Client: Which surface of the target does the binder cover?

Consultant: It lies across a patch of helices, strands and loops, where hydrophobic side chains sit among charged ones. The target is a putative transcriptional regulator from the Parcubacteria group, possibly one domain of it, and the design is a three-helix minibinder. The structures and the changes in binding are all computed, not measured.

Client: The target sequence is: MSQVISKKTDKKIKNEPVCGKALARGLKIFGDTWTLFIINSLSSGEKRFCELQREVGDLNPVTLTNRLKTLEGEGFIDRKKEAIDKLSVSYLLTKKGRGMLPVLKKIESFAKQYV

The starting binder, our first baseline, is: SEMERKMLKDKLKEINKDLKKIMEYIEKVLDNVENLTPEERAYFQSEEGTKKFNDAEDEAYKLLKQRRAVKKELQ

The predicted pose of the binder on its target:
């Protein structure tokens, strides 16, 4: 018999935690500490690679580059080459990336009160 | 003076030469990370490779600052 009616259960067929799609996606982003450190570092403004690297604890350049490429591909940051210089690269938060900052503030507030 | 201006132009040439070499090294990771061989990837992930990359990045930014200052004096 037809499988046409079961489309709403597609999300729950697998052995995955029971939570809404939006929360699950958010947890995957906020479950990566390096991502959170990068976003926090960029909250104060545009940064060059080495400035980011120092602020996130001297992370190896392969791992940092891969995190930055993922964040760029998801639209949380922009990568810029300076027009004058053409040789330097910097990073800044997009409007979407700035949307993560209130969440970081709540994490900080919780930690100050309870940790 | 004409001599001071020539000294600044010579300094600029040396800075640009050093920048080109350093930036080519840095770009292997910043622009071409997907193209690293397994050996290159392991190196850049190692403590030694990370330290060398950090030093190269620091030198690049120092050279970029120096270049901007020299260009401003030549204006």
């Amino acid at each position: 018999m037809s499988q046409v009616i079961s489309k709403k259960t597609d999300k729950k067929i697998k052995n995955e935690p029971v939570c809404g799609k939006a929360l699950a996606r958010g947890l995957k982003i906020f479950g990566d500490t390096w991502t959170l450190f990068i976003i926090n570092s960029l909250s104060s403004g545009e940064k060059r690679f080495c400035e980011l690297q120092r602020e996130v604890g001297d992370l190896n350049p392969v791992t940092l580059t891969n995190r930055l490429k993922t964040l760029e591909g998801e639209g949380f940051i922009d990568r810029k080459k300076e027009a004058i210089d053409k040789l330097s690269v910097s990073y800044l938060l997009t409007k979407k990336g700035r949307g993560m900052l209130p969440v970081l503030k709540k994490i900080e507030s919780f930690a100050k009160q309870y940790v | 003076s004409e001599m001071e201006r020539k000294m600044l132009k010579d300094k600029l040439k040396e800075i640009n030469k050093d920048l080109k070499k350093i930036m080519e090294y840095i770009e292997k990771v910043l622009d071409n990370v997907e193209n690293l061989t397994p050996e290159e990837r392991a190196y850049f992930q190692s403590e030694e490779g990370t330290k060398k990359f950090n030093d190269a990045e620091d030198e690049a930014y120092k050279l970029l600052k120096q270049r901007r200052a020299v260009k401003k004096e030549l204006q």

The first variant has asparagine in place of Val33 in helix 1 and leucine in place of Gln45 in helix 2. The valine touches target Val62, Thr65 and Lys69, and the glutamine touches target Asn60 and Val62. How would you categorise the pair?

Consultant: Affinity-reducing, by prediction, so the baseline stays. Asn33 hydrogen-bonds to target Asn66 but gives up the valine's contacts, while Leu45 keeps only target Val62. Lost packing may be the cause, though neither mutation can be blamed individually.

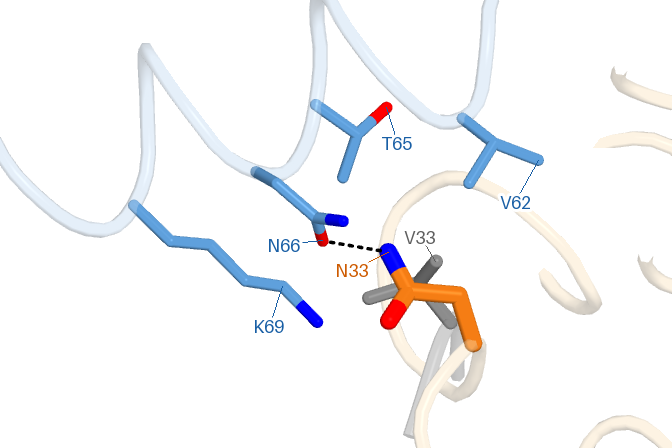
Asparagine (orange) in place of binder Val33 (gray), with target Val62, Thr65, Asn66 and Lys69 in blue. Dashes in these pictures mark polar contacts in a single prediction; the text counts only contacts that most of the models share.

Client: Binder Thr50, in helix 3, rests against target Asn60 and Pro61. Might a variant with tyrosine in its place bind more poorly?

Consultant: Yes, much poorer binding is expected. The tyrosine keeps target Pro61 and reaches target Gln53 and Asp58, but leaves Asn60. Binder Arg68 also loses its salt bridge to target Glu82. The ring is probably too bulky for a site that suits threonine.

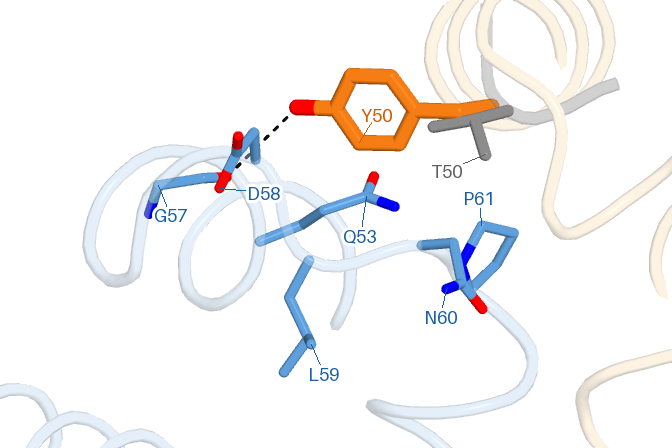
Tyrosine in place of binder Thr50, with target Gln53, Asp58, Asn60 and Pro61.

Client: Binder Phe44, in helix 2, only grazes target Asn60, Pro61 and Val62. How does leucine in its place affect the bound state?

Consultant: The modelled bound state is essentially unaltered in stability, so phenylalanine stays. Leucine settles against target Pro61 and Val62, while binder Val29 loses touch with Val62. The gain and loss may cancel.

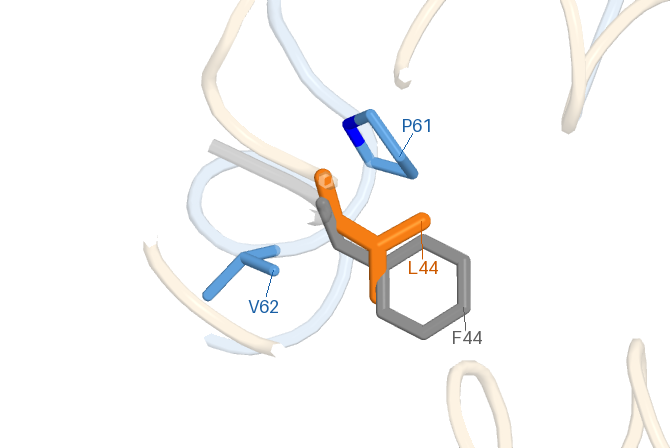
Leucine in place of binder Phe44, with target Pro61 and Val62.

Client: Binder Arg68, in helix 3, forms salt bridges with target Glu82 and Asp85. Does glutamate in its place enhance affinity, reduce it or leave it alone?

Consultant: It is predicted to be affinity-neutral, and is not carried forward. Glutamate makes no lasting contact with the target. The bridges apparently contribute little in this baseline, perhaps because water competes well for exposed charges.

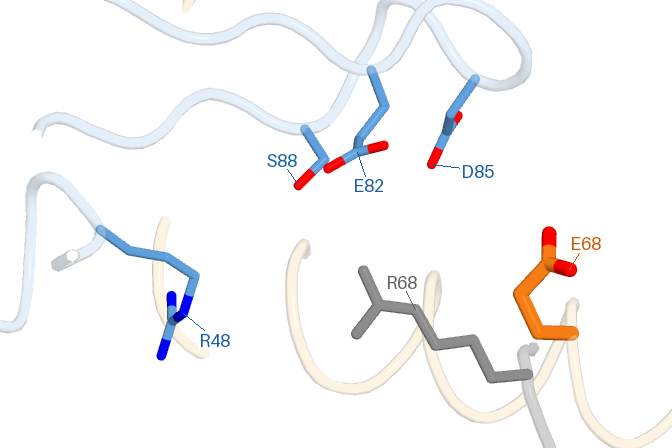
Glutamate in place of binder Arg68, with target Arg48, Glu82, Asp85 and Ser88.

Client: Also in helix 3, take aspartate in place of Tyr61 with phenylalanine in place of Leu64. The tyrosine lies against target Arg48 and the leucine against target Asp85. Would you expect poorer binding?

Consultant: No, it is predicted to bind better, and both mutations enter the baseline. Asp61 forms a salt bridge with target Arg48, and Phe64 spreads over the target loop at Asp85, Lys86 and Leu87. In helix 1, binder Glu27 gains a bridge to target Lys81, and binder Leu30 and Val33 reach target Val89 and Asn66, respectively. Against that, binder Glu57 loses target Phe49 and Cys50, and binder Asp58 loses its bridge to target Arg54. Charge pairing and broader loop coverage are both plausible reasons, but their shares cannot be separated.

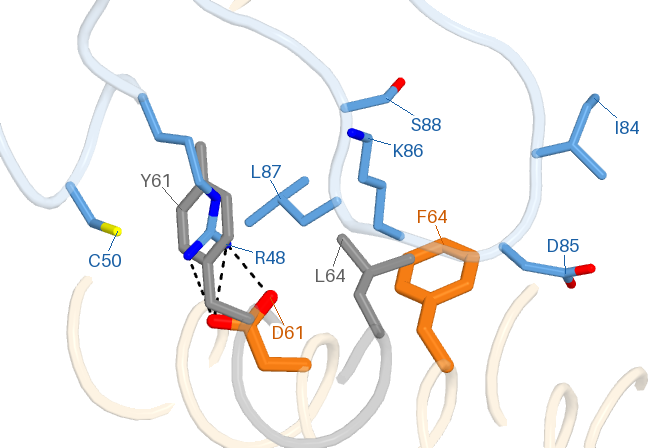
Aspartate in place of binder Tyr61 and phenylalanine in place of Leu64, with target Arg48, Asp85, Lys86 and Leu87.

Client: Back to binder Thr50, beside target Asn60 and Pro61. What does methionine in its place do to the bound state?

Consultant: It is predicted to destabilise it. Methionine touches target Asp58 and Asn60 but lets go of Pro61, and binder Glu57 loses target Leu87. Both larger replacements fare worse, which suggests that this position needs a compact side chain.

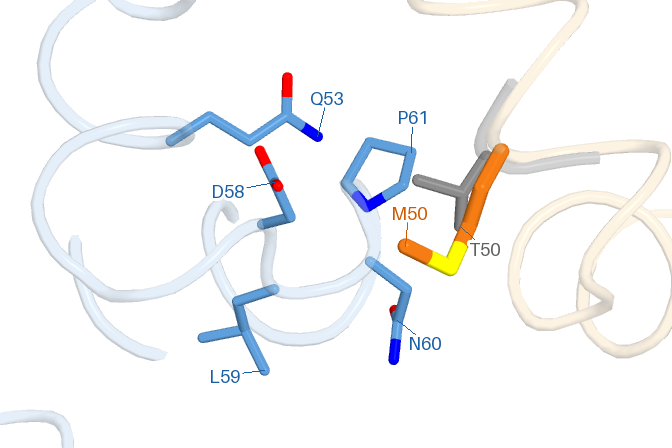
Methionine in place of binder Thr50, with target Asp58, Asn60 and Pro61.

Client: Binder Val33 now touches target Val62, Thr65, Asn66 and Lys69. How would you categorise proline in its place?

Consultant: Affinity-reducing, as computed. Proline retains only target Thr65 and Lys69. The backbone of binder Asp31 gains a hydrogen bond to target Lys69, but that of binder Leu30 loses one to target Arg79, and binder Glu27 loses its bridge to target Lys81. Proline lacks an amide hydrogen and restricts the backbone, so it may distort this end of helix 1.

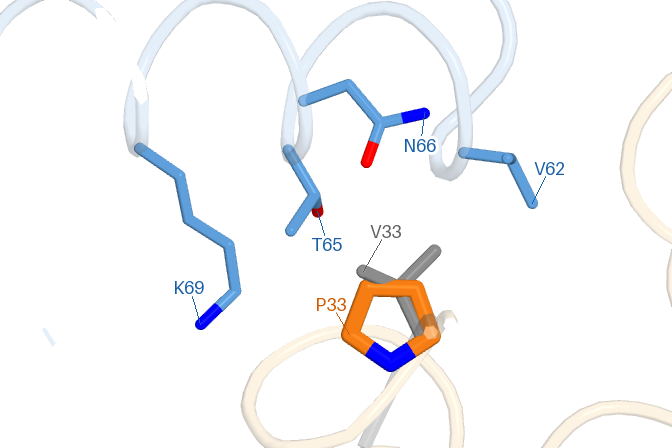
Proline in place of binder Val33, with target Val62, Thr65, Asn66 and Lys69.

Client: Binder Arg41, in helix 2, leans on target Val62. Might methionine in its place weaken binding?

Consultant: Yes, weaker binding is expected, although methionine still touches target Val62. Elsewhere, binder Glu57 trades target Leu87 for Phe49, and binder Asp58 regains target Arg54. Binder Phe64 loses target Lys86, and binder Arg68 loses a hydrogen bond to target Asp85. A looser hold on that loop may matter, but the local contacts do not explain the result.

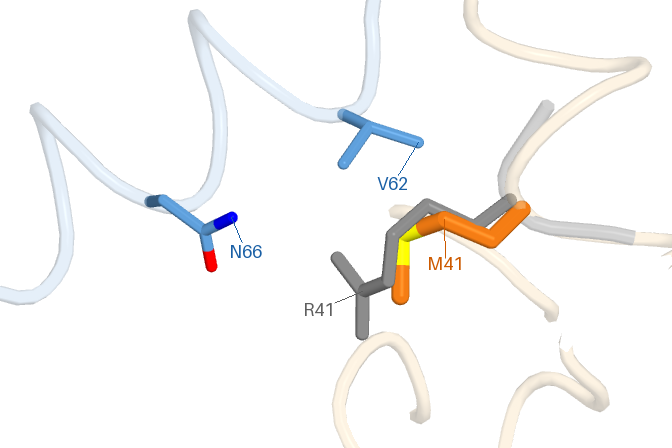
Methionine in place of binder Arg41, with target Val62 and Asn66.

Client: Binder Val29, in helix 1, sits against target Pro61 and Val62. How would you characterise the impact of tyrosine in its place?

Consultant: The modelled bound state is greatly destabilised. No reliable placement emerges for this variant, so its contacts cannot be described. A large ring may simply not fit where valine meets the target helix.

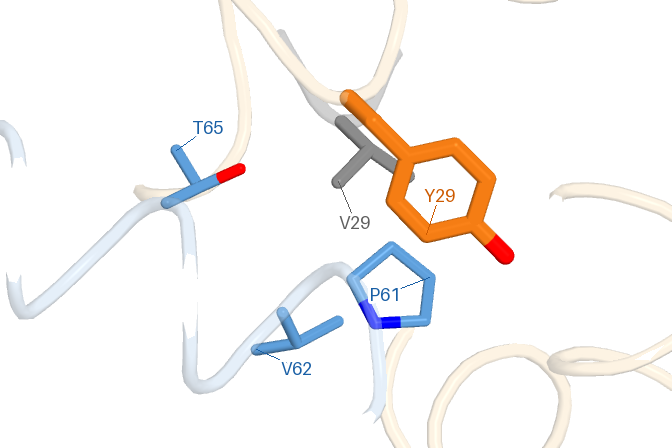
Tyrosine in place of binder Val29, with target Pro61, Val62 and Thr65.

Client: In this baseline, binder Arg68 touches target Asp85 and hydrogen-bonds to its backbone. Which category fits aspartate in its place?

Consultant: Affinity-reducing, the prediction says. Aspartate finds no stable partner. Binder Val33 loses target Asn66, binder Phe44 loses target Val62, and binder Glu57 trades target Leu87 for Phe49. Since glutamate is tolerated in the starting design, charge reversal alone is an incomplete explanation. Arginine may matter more now that it holds the loop's backbone, or aspartate may suit the helix less well.

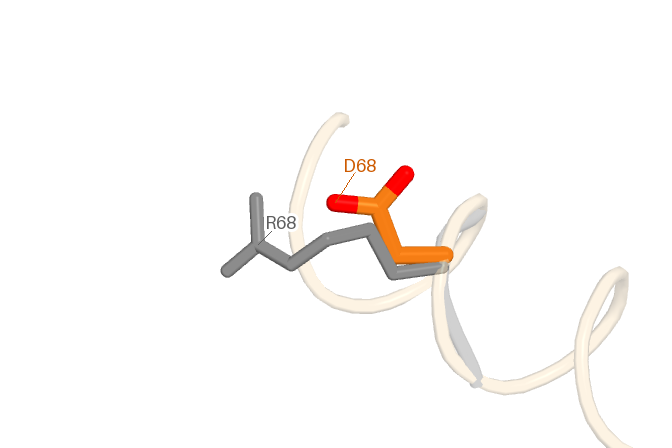
Aspartate in place of binder Arg68, with the old binder laid onto the new pose and no target residue near enough to draw.

Client: Binder Glu57, in helix 3, touches target Leu87. Might the variant with glutamine in its place bind more poorly?

Consultant: No, better binding is predicted, and it becomes the baseline. Glutamine keeps target Leu87 and adds a hydrogen bond to target Gln53. It is nearly the same size as glutamate, but its amide can donate hydrogen bonds and costs less to remove from water, which probably helps here.

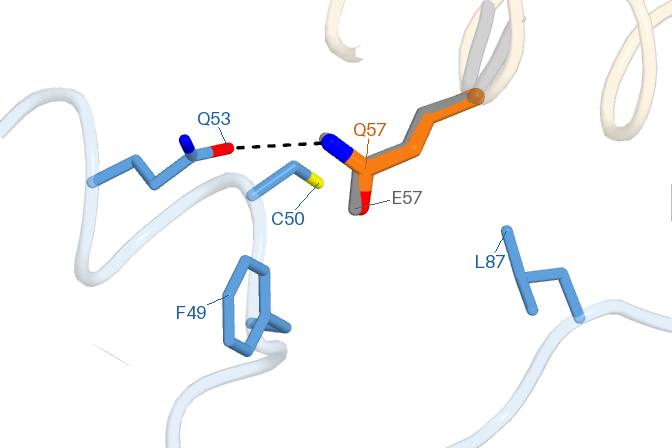
Glutamine in place of binder Glu57, with target Phe49, Cys50, Gln53 and Leu87.

Client: Binder Arg67, in helix 3, makes a salt bridge with target Asp85. How does the bound state respond to tyrosine in its place?

Consultant: It is destabilised in the prediction. Tyrosine has no persistent target contact, and neighbouring binder Arg68 also loses its hold on Asp85. The positive charge seems to anchor this end of the helix to the target loop.

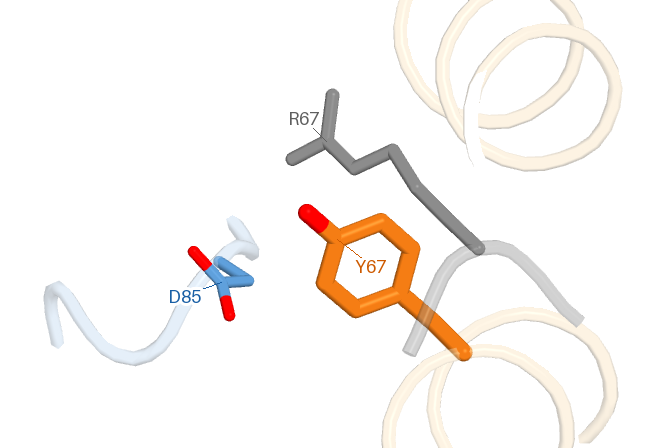
Tyrosine in place of binder Arg67, with target Asp85.

Client: Binder Leu30, in helix 1, nestles against target Phe49 and Val89, and its backbone hydrogen-bonds to target Arg79. How would you categorise isoleucine in its place?

Consultant: Affinity-neutral, as modelled, so leucine stays. Isoleucine keeps both hydrophobic contacts without the hydrogen bond. Binder Gln57 gains target Cys50, while binder Phe44 loses target Val62. The patch appears to accept either isomer.

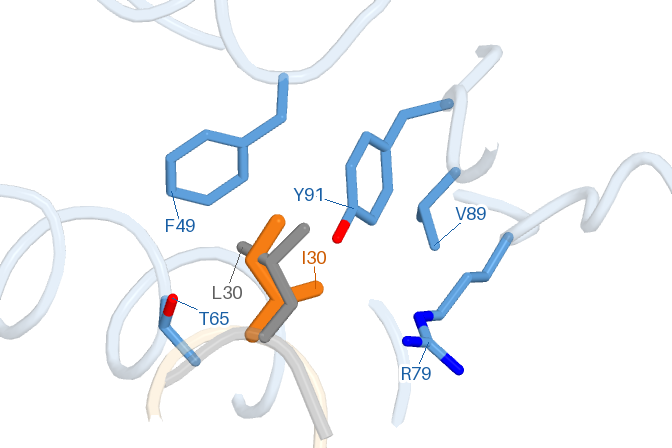
Isoleucine in place of binder Leu30, with target Phe49, Arg79 and Val89.

Client: Binder Asn54, in helix 3, hydrogen-bonds to target Gln53. Should we expect poorer binding with methionine in its place?

Consultant: No, it is expected to bind better, and the mutation joins the baseline. Methionine lies along target Gln53, Arg54 and Asp58. The binder's own Asp58 regains its bridge to target Arg54 and binder Gln57 gains target Cys50, though binder Phe44 loses target Val62. Polar side chains have carbon stems, and covering these with flexible methionine plausibly outweighs the lost hydrogen bond.

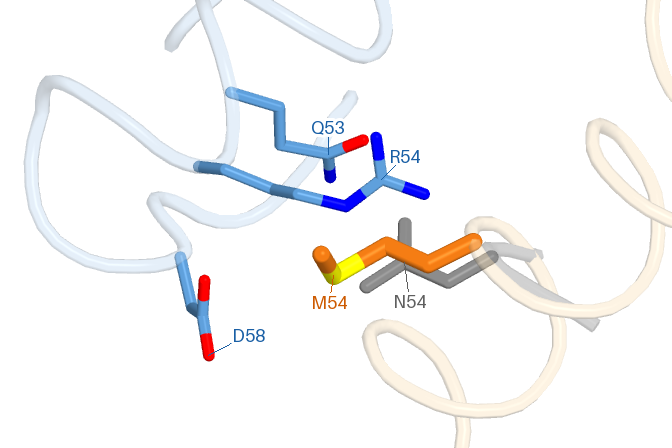
Methionine in place of binder Asn54, with target Gln53, Arg54 and Asp58.

Client: Binder Phe44 only brushes target Asn60, Pro61 and Val62 in this baseline too. What does leucine in its place do to the bound state now?

Consultant: Its predicted stability is about the same, and the baseline stands. Leucine again meets target Pro61 and Val62 while binder Val29 loses Val62, apparently an even trade.

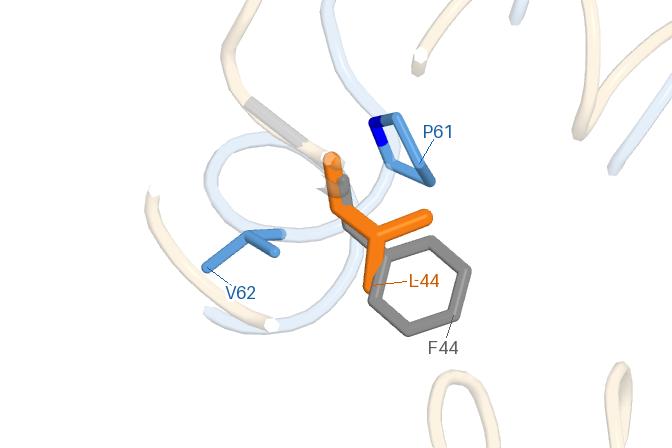
Leucine in place of binder Phe44, beside target Pro61 and Val62.

Client: Binder Glu34, in helix 1, forms a salt bridge with target Lys69. Is aspartate in its place affinity-enhancing, reducing or neutral?

Consultant: Neutral, by prediction, so glutamate stays. Aspartate keeps the bridge, suggesting that either length of acid can reach the flexible lysine.

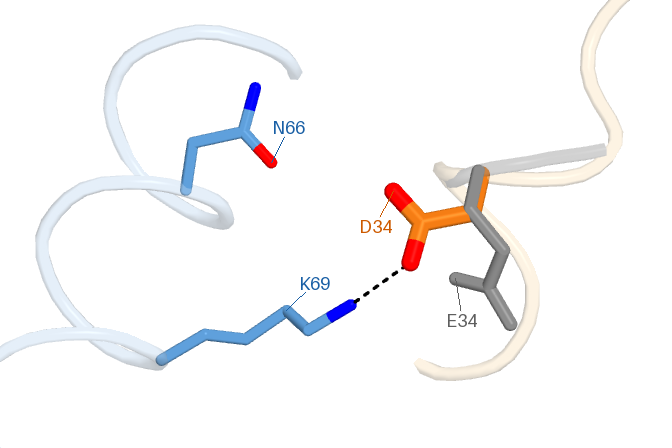
Aspartate in place of binder Glu34, with target Asn66 and Lys69.

Client: Which design comes out best overall?

Consultant: The one with methionine in place of Asn54, glutamine in place of Glu57, aspartate in place of Tyr61 and phenylalanine in place of Leu64, all in helix 3. It is predicted to bind far better than the starting design, and its interface is modelled with confidence.

Its sequence is: SEMERKMLKDKLKEINKDLKKIMEYIEKVLDNVENLTPEERAYFQSEEGTKKFMDAQDEADKLFKQRRAVKKELQ

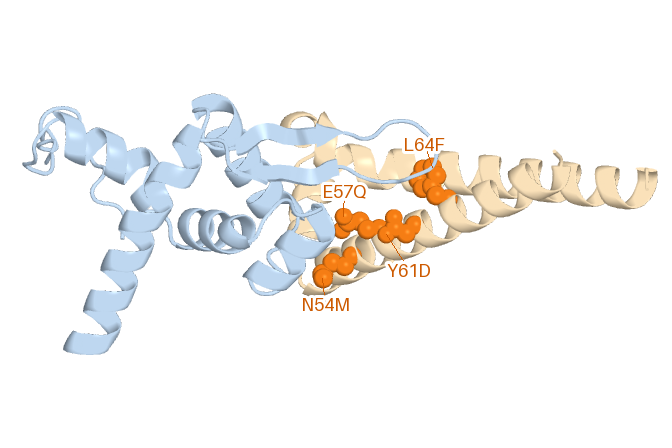
The whole final complex, with the target pale blue, the binder pale orange and the side chains that differ from the start as orange spheres.

Client: So what does this target want from a binder?

Consultant: In helix 1, the predictions favor compact hydrophobic side chains: valines at 29 and 33 around target Val62, and leucine or isoleucine at 30 against target Phe49 and Val89. Acids at binder positions 27, 31 and 34 meet the target's Lys81, Arg79 and Lys69, and either acid serves at 34. In helix 2, they prefer arginine to methionine at 41 and accept phenylalanine or leucine at 44.

In helix 3, they favor small threonine at 50, methionine at 54 across target Gln53, Arg54 and Asp58, and a neutral amide at 57 for target Gln53. Aspartate at 61 and phenylalanine at 64 are favored as a pair, facing target Arg48 and the loop from Asp85 to Leu87, with binder Arg67 and Arg68 holding target Asp85.

They argue against bulky side chains at binder positions 29 and 50 above all, and also against proline at 33, tyrosine at 67, aspartate at 68, and asparagine at 33 combined with leucine at 45.